The starting design was a 67-residue minibinder that lay against its target, ribonuclease P protein component 4 from the TACK group of archaea, using two helices. All structures and binding outcomes described here were computed rather than measured.

Target sequence: MHKRKDIGFIKDLALQRIEILFENADKTFLKDPQLAQKYVNLALRIAQSSRIKIPKKYKLRICKFCKNYLWPGINATIRLRTNRQPHIVIKCHACGRIARIPYKPQKAK

Starting binder sequence: QESEEEKEEIKILFYEIYEKIIEIGKIILEIMEKAGLKDSEEYDEVVDIADEMLELLNKMQKEIINQ

Computed backbone of the complex, before any changes:
Amino acid sequence: MHKRKDIGFIKDLALQRIEILFENADKTFLKDPQLAQKYVNLALRIAQSSRIKIPKKYKLRICKFCKNYLWPGINATIRLRTNRQPHIVIKCHACGRIARIPYKPQKAK
Amino acid sequence: QESEEEKEEIKILFYEIYEKIIEIGKIILEIMEKAGLKDSEEYDEVVDIADEMLELLNKMQKEIINQ
Repeated sequence: MHKRKDIGFIKDLALQRIEILFENADKTFLKDPQLAQKYVNLALRIAQSSRIKIPKKYKLRICKFCKNYLWPGINATIRLRTNRQPHIVIKCHACGRIARIPYKPQKAK
Repeated sequence: QESEEEKEEIKILFYEIYEKIIEIGKIILEIMEKAGLKDSEEYDEVVDIADEMLELLNKMQKEIINQ
């Protein structure tokens, strides 16, 4: 009767690995962007295999089209627009595609 | 001129500021919705001001990279 604890432990370990990989990607990006991308790709594979979602703080940093790791002001442009509804506009300079994501209220922590 | 390590740390700080600007804007919109101000002109102005701050960061980051 330890399956639920084992599943939660496995997913927690996977999340810790994902966090470490993104931290390494951040430290490496400016010096070796290709290595940084390899860290991100591995984090995405771990999330998929462990059936967990990438933490929200990293979702805006991954192009949903080409999966390139985004660094605003360097290889991506982030804008906020109010047309019809507030939304985030993310342009990836690697593939040239533009993502539009709803910009919604958020409770203070 | 700053060392390469200082330039790298400055760039990491710029990314953290991007995230905080986006987050602060969302928190202000939450407060305005609870206060019944969703239809106000100031609701869109919060978003416009946050966007202007992001554009300032884009400009500053390009200047730092080109050094």

The early turns of binder helix 1 rested on the target's Leu30, Lys31, Arg61, Trp71 and Pro72, while its later turns followed the target's C-terminal loop from Tyr103 to Ala108. Helix 2 lay along the target strand bearing Ile78, Arg79 and Leu80, and reached Thr82 and Pro86 in the loop beyond. Each subsequent design carried one binder mutation and was compared with the template, meaning the best design up to that point.

With D51N, in helix 2, the design ranked far worse than the start. Asp51 had lain against the target's Arg79 and Leu80, forming a salt bridge with the former and a hydrogen bond to the backbone of the latter. Asparagine is similar in size but neutral, so the lost charge was a plausible cause, although no reliable pose was obtained in which to check this.

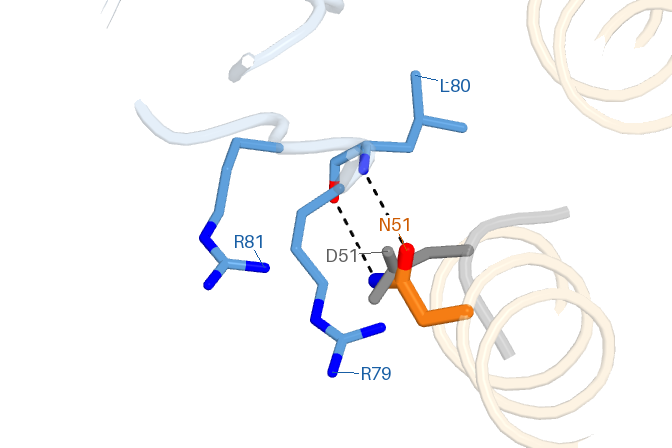
D51N beside the target's Arg79, Leu80 and Arg81, with the old side chain in gray, the new one in orange and target residues in blue. Throughout, dashed lines are the polar contacts of just the one model drawn; the description keeps to bonds found in a majority of the models.

Y15R, in helix 1, made the modelled interaction stronger. Tyr15 had hydrogen-bonded to the target's Arg61 and rested against Arg61, Trp71 and Pro72. Arginine kept that packing while adding a salt bridge to the target's Asp26 and a hydrogen bond to Tyr69. It also brought a positive charge close to Arg61, but the binder's Glu19 now paired with that residue and may have offset the repulsion. This design became the template.

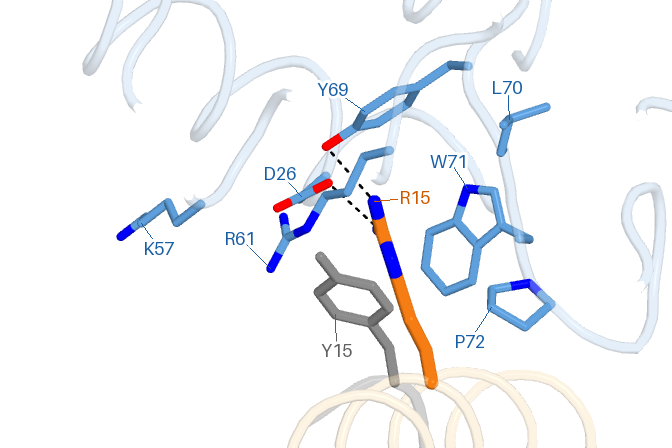
Y15R among the target's Asp26, Arg61, Tyr69, Trp71 and Pro72.

K26L, further along helix 1, ranked far worse. Lys26 had lain along the target's loop from Tyr103 to Gln106, with its backbone hydrogen-bonded to Tyr103 and to the backbone of Gln106. Leucine touched the target's Leu80 instead, and the binder's Ile27 and Leu29 lost their contacts with the loop. The long, flexible lysine appeared to support a loop arrangement that a shorter, branched side chain did not.

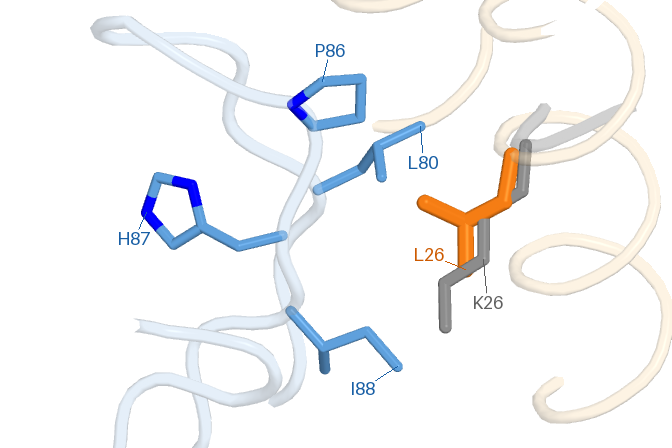
K26L near the target's Leu80, Pro86, His87 and Ile88, with the old binder laid onto the new pose.

After L54F, in helix 2, the modelled interaction was much weaker. Leu54 had sat against Ile78 and Leu80 on the target strand. A rigid aromatic ring may have been too bulky there, but the variant's placement was too uncertain to show its contacts.

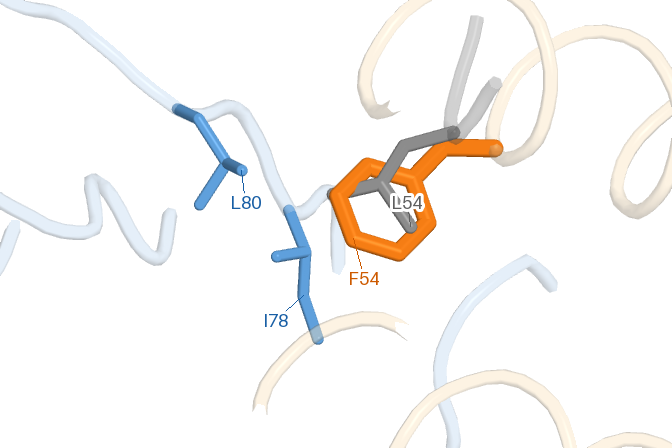
L54F beside the target's Ile78 and Leu80.

Q61T, late in helix 2, left the ranking about the same. Threonine touched the target's Gly73, as glutamine had. The binder's Asn58 gained a hydrogen bond to the Gly73 backbone and its Ile65 reached Ile74, while Leu54 and Glu55 lost packing against the target strand. These changes may have roughly cancelled, and the template kept Gln61.

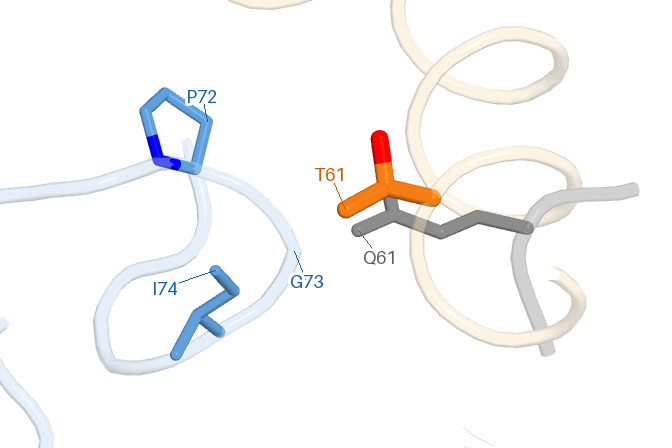
Q61T near the target's Pro72, Gly73 and Ile74.

The K26Y design ranked far below the template. Tyrosine preserved much of the lysine's packing on the target's Tyr103, Lys104 and Pro105, kept the backbone hydrogen bond to Tyr103, and added a hydrogen bond to the target's Lys56. However, the backbone pairing with Gln106 disappeared, as did the contacts of the binder's Glu30 with Gln106 and Ile27 with Ala108. New contacts evidently did not make up for releasing the outer part of the loop.

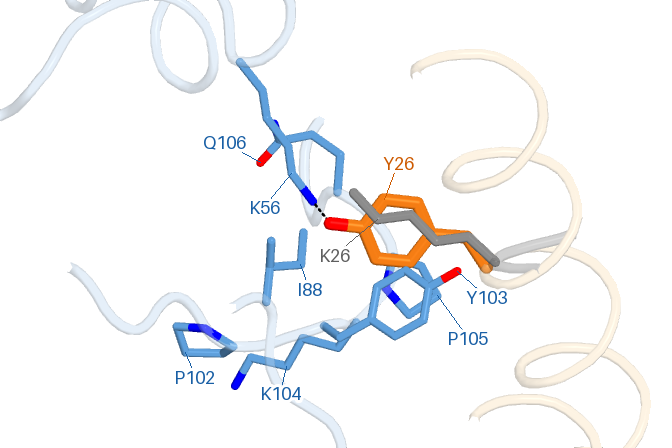
K26Y with the target's Lys56 and the loop from Pro102 to Gln106.

E55M, in helix 2, produced no appreciable change in the modelled interaction. Glu55 had both lain against the target's Arg79 and formed a salt bridge with it, whereas methionine kept only the packing. This charge pair therefore seemed dispensable, perhaps because the binder's Asp51 already paired with the same arginine. The mutation was not carried forward.

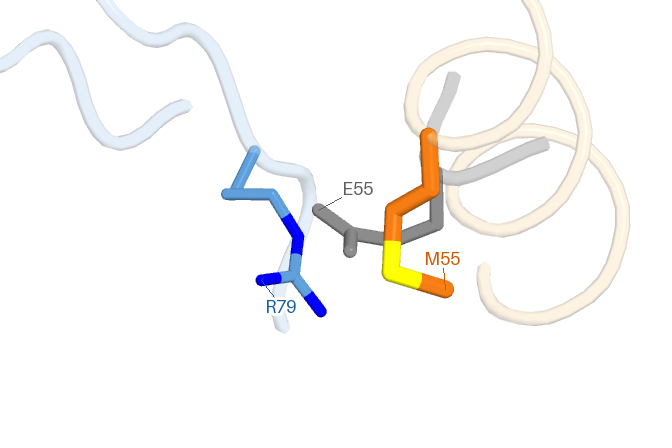
E55M beside the target's Arg79.

With K11L, early in helix 1, the design ranked better. In the template, Lys11 had touched only the target's Ile74. Leucine settled against Phe29, Leu30, Trp71 and Ile74, a hydrophobic patch that probably suited a compact nonpolar side chain better than one with a charged tip. The binder's Glu8 also gained contact with the target's Lys27, while Leu54 lost Ile78. The template now carried both Y15R and K11L.

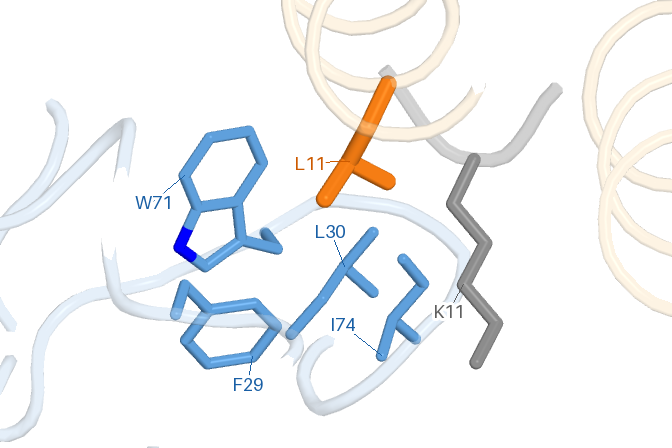
K11L among the target's Phe29, Leu30, Trp71 and Ile74.

L54F, repeated on this template, ranked far worse. Where leucine had rested on the target's Leu80, phenylalanine lay against Arg79. The effect extended to helix 1, where the binder's Ile22 left Tyr103 for Ile78 and Ile88. The larger ring thus seemed to be accommodated only by rearranging the wider interface.

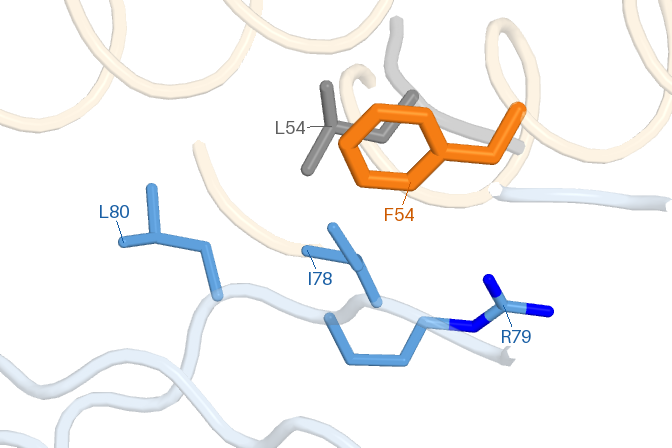
L54F with the target's Ile78, Arg79 and Leu80.

D51N was also revisited, and the modelled interaction became much weaker. In this template Asp51 formed salt bridges with both Arg79 and Arg81 of the target. Asparagine retained the hydrogen bond to the Leu80 backbone but could form neither bridge, and the binder's Lys26 lost its backbone hydrogen bonds to the C-terminal loop. Together with the earlier result, this suggested that the negative charge mattered and hydrogen bonding alone was insufficient.

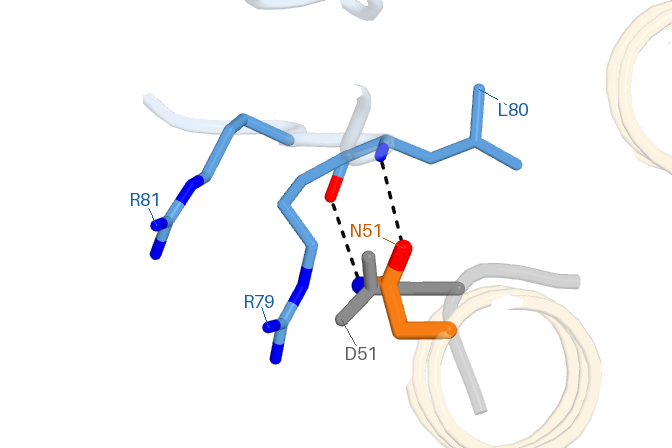
D51N with the target's Arg79, Leu80 and Arg81.

E55D ranked far worse than the template. Aspartate preserved the salt bridge to the target's Arg79 but, being one methylene shorter, no longer packed against it. Set beside the methionine result, this pointed to nonpolar contact as more important than charge here. Aspartate's low helix propensity may also have contributed, since the small change in contacts hardly explained so large a drop.

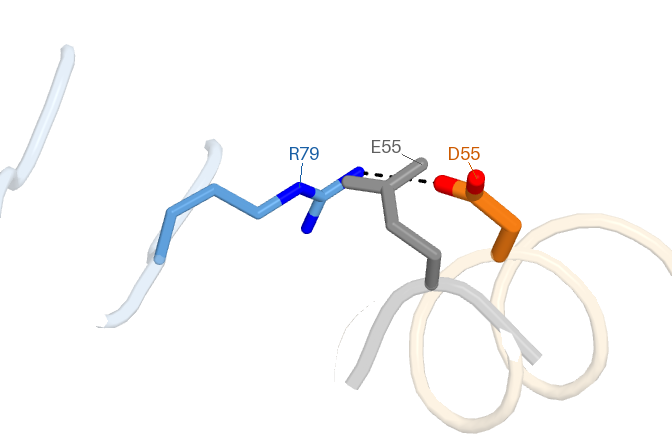
E55D beside the target's Arg79.

I27K, in helix 1, weakened the modelled interaction. Ile27 had touched the target's Ala108, whereas lysine found no consistent partner, and the neighbouring Lys26 and Glu30 of the binder lost their hold on Gln106. A nonpolar side chain here probably helped to settle the end of the loop, whose own lysines would make an added positive charge unwelcome.

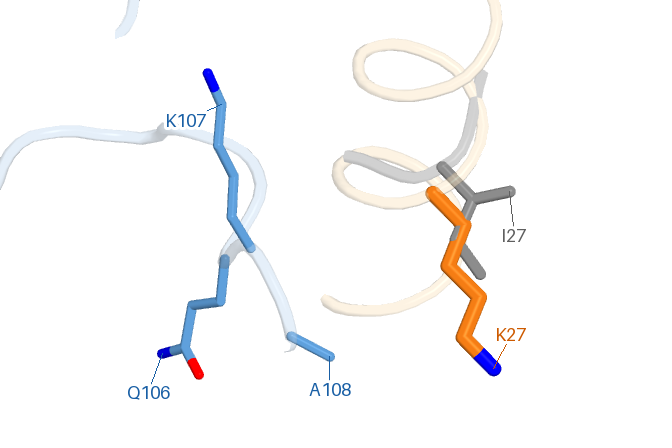
I27K near the target's Gln106, Lys107 and Ala108.

For K26F, the ranking was far worse. Phenylalanine made extensive contact with the target's Leu80, Pro86, His87, Ile88, Tyr103 and Pro105, but the backbone hydrogen bonds seen with lysine were gone. The binder's Ile22 also lost its hydrogen bond to Tyr103. Leucine, tyrosine and phenylalanine had all forfeited the backbone pairing with Gln106 and the contact between the binder's Ile27 and Ala108, suggesting that holding the loop mattered more than adding hydrophobic surface.

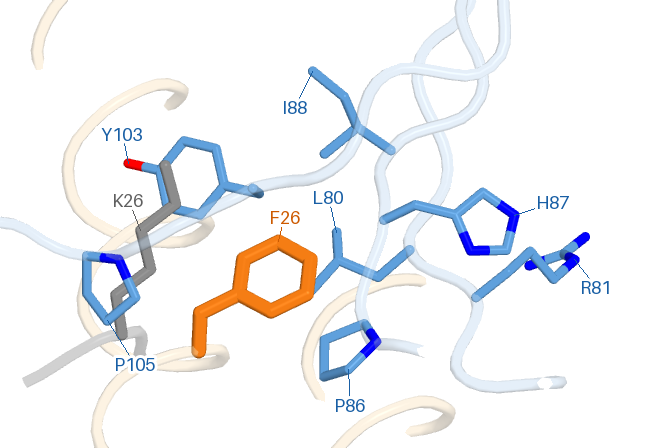
K26F among the target's Leu80, Pro86, His87, Ile88, Tyr103 and Pro105.

The E55V design ranked about level with the template. Valine gave up the salt bridge but still packed against the target's Arg79, and the binder's Leu54 regained contact with Ile78. As valine is short and not a strong helix former, neither length nor helix propensity alone explained the aspartate result; packing on Arg79 was what the tolerated residues shared. Glu55 was retained.

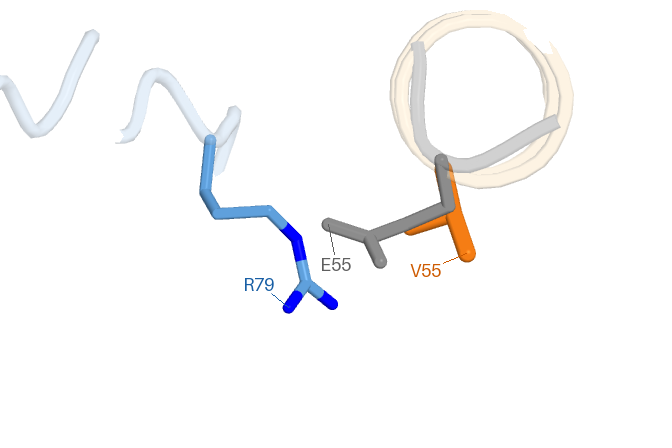
E55V beside the target's Arg79.

L54V made the modelled interaction much weaker. The smaller valine lost leucine's contact with the target's Leu80 and only grazed Ile78 and Arg79. The binder shifted on the target, with Leu11 leaving Ile74 and Ile22 moving from Tyr103 to the strands. Since a larger and a smaller hydrophobic residue had both fared poorly, this site appeared to select for leucine's size and shape.

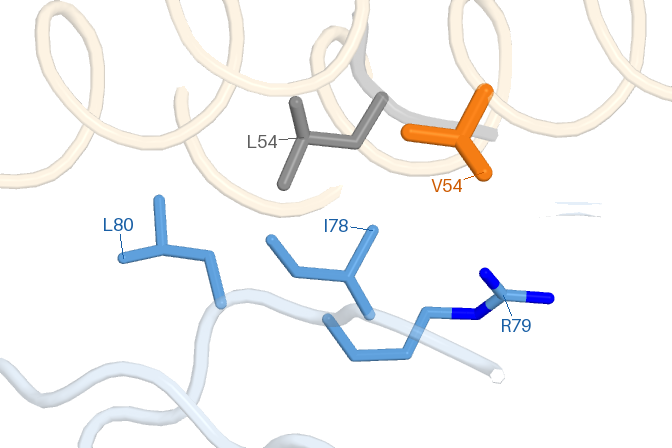
L54V with the target's Ile78, Arg79 and Leu80.

With E8V, near the start of helix 1, the design ranked far worse. Glu8 had lain against the target's Lys27 and Leu30, and valine reached only Lys27. Much further along the helix, the binder's Ile22 and Lys26 lost their backbone hydrogen bonds to Tyr103. Glutamate's reach, and its charge near a lysine-rich target helix, may have helped to position the binder, but the local contacts did not explain the distant change.

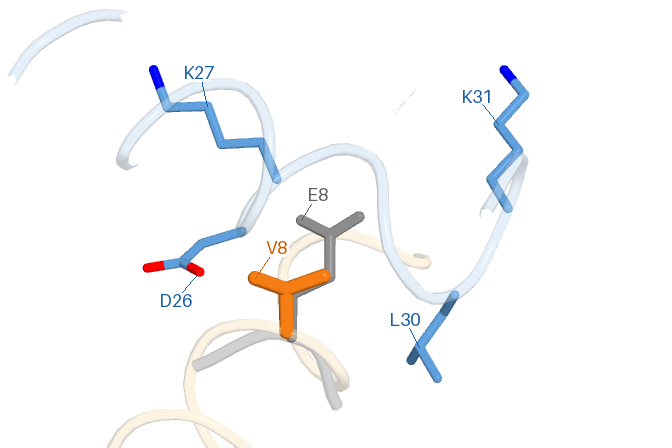
E8V near the target's Asp26, Lys27, Leu30 and Lys31.

V47A, in helix 2, left the modelled interaction much weaker. Val47 had fitted among the target's Leu80, Thr82, Pro86 and Tyr103, whereas alanine touched only Leu80. The binder's Ile22 and Lys26 again lost their hydrogen bonds to Tyr103. Valine probably filled the space where the target's strand and C-terminal loop came together, supporting Tyr103 in its position against helix 1.

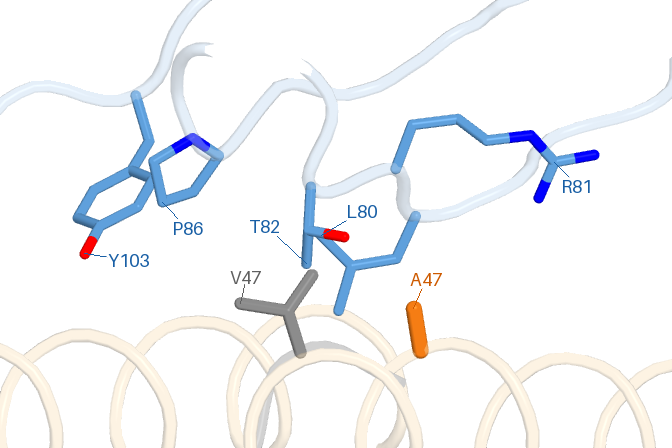
V47A among the target's Leu80, Thr82, Pro86 and Tyr103.

The best design overall combined Y15R and K11L. It ranked far better than the starting design, and its interface was predicted with confidence.

Final binder sequence: QESEEEKEEILILFREIYEKIIEIGKIILEIMEKAGLKDSEEYDEVVDIADEMLELLNKMQKEIINQ

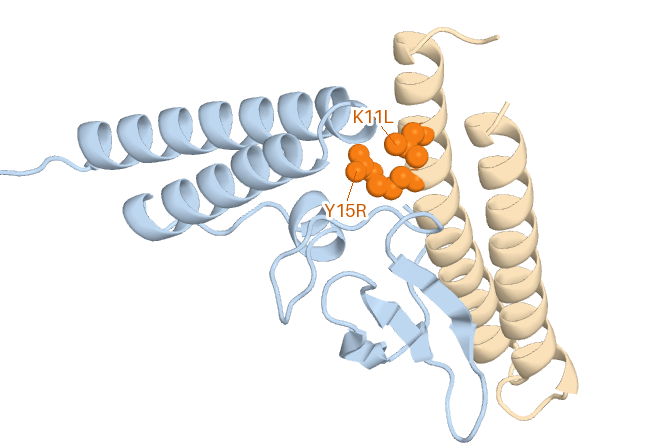
The final complex, with the target in pale blue, the binder in pale orange and the side chains that differ from the start as orange spheres.

Taken together, the predictions favored a binder that engaged three regions of the target. Early in helix 1, they favored leucine at position 11 for the target's patch of Phe29, Leu30, Trp71 and Ile74, and arginine at 15 to reach Asp26 and Tyr69, with the binder's Glu19 paired to Arg61. Glutamate was preferred to valine at position 8. Along the target's C-terminal loop, they favored lysine at binder position 26 and isoleucine at 27, preserving the backbone hydrogen bonds from the binder's Ile22 and Lys26. Against the target strand, they favored valine at binder position 47, leucine at 54 and a negatively charged aspartate at 51 for Arg79 and Arg81. Position 55 accepted glutamate, methionine or valine, each of which packed on Arg79, and position 61 accepted glutamine or threonine.

The changes to avoid, by these predictions, were leucine or aromatic residues at 26, a positive charge at 27, a smaller side chain at 47, neutralizing 51, enlarging or shrinking 54, and aspartate at 55. Many of the poorer designs gained contacts elsewhere while loosening their hold on the target's loop from Tyr103 to Ala108, so the models favored new contacts that left this hold intact.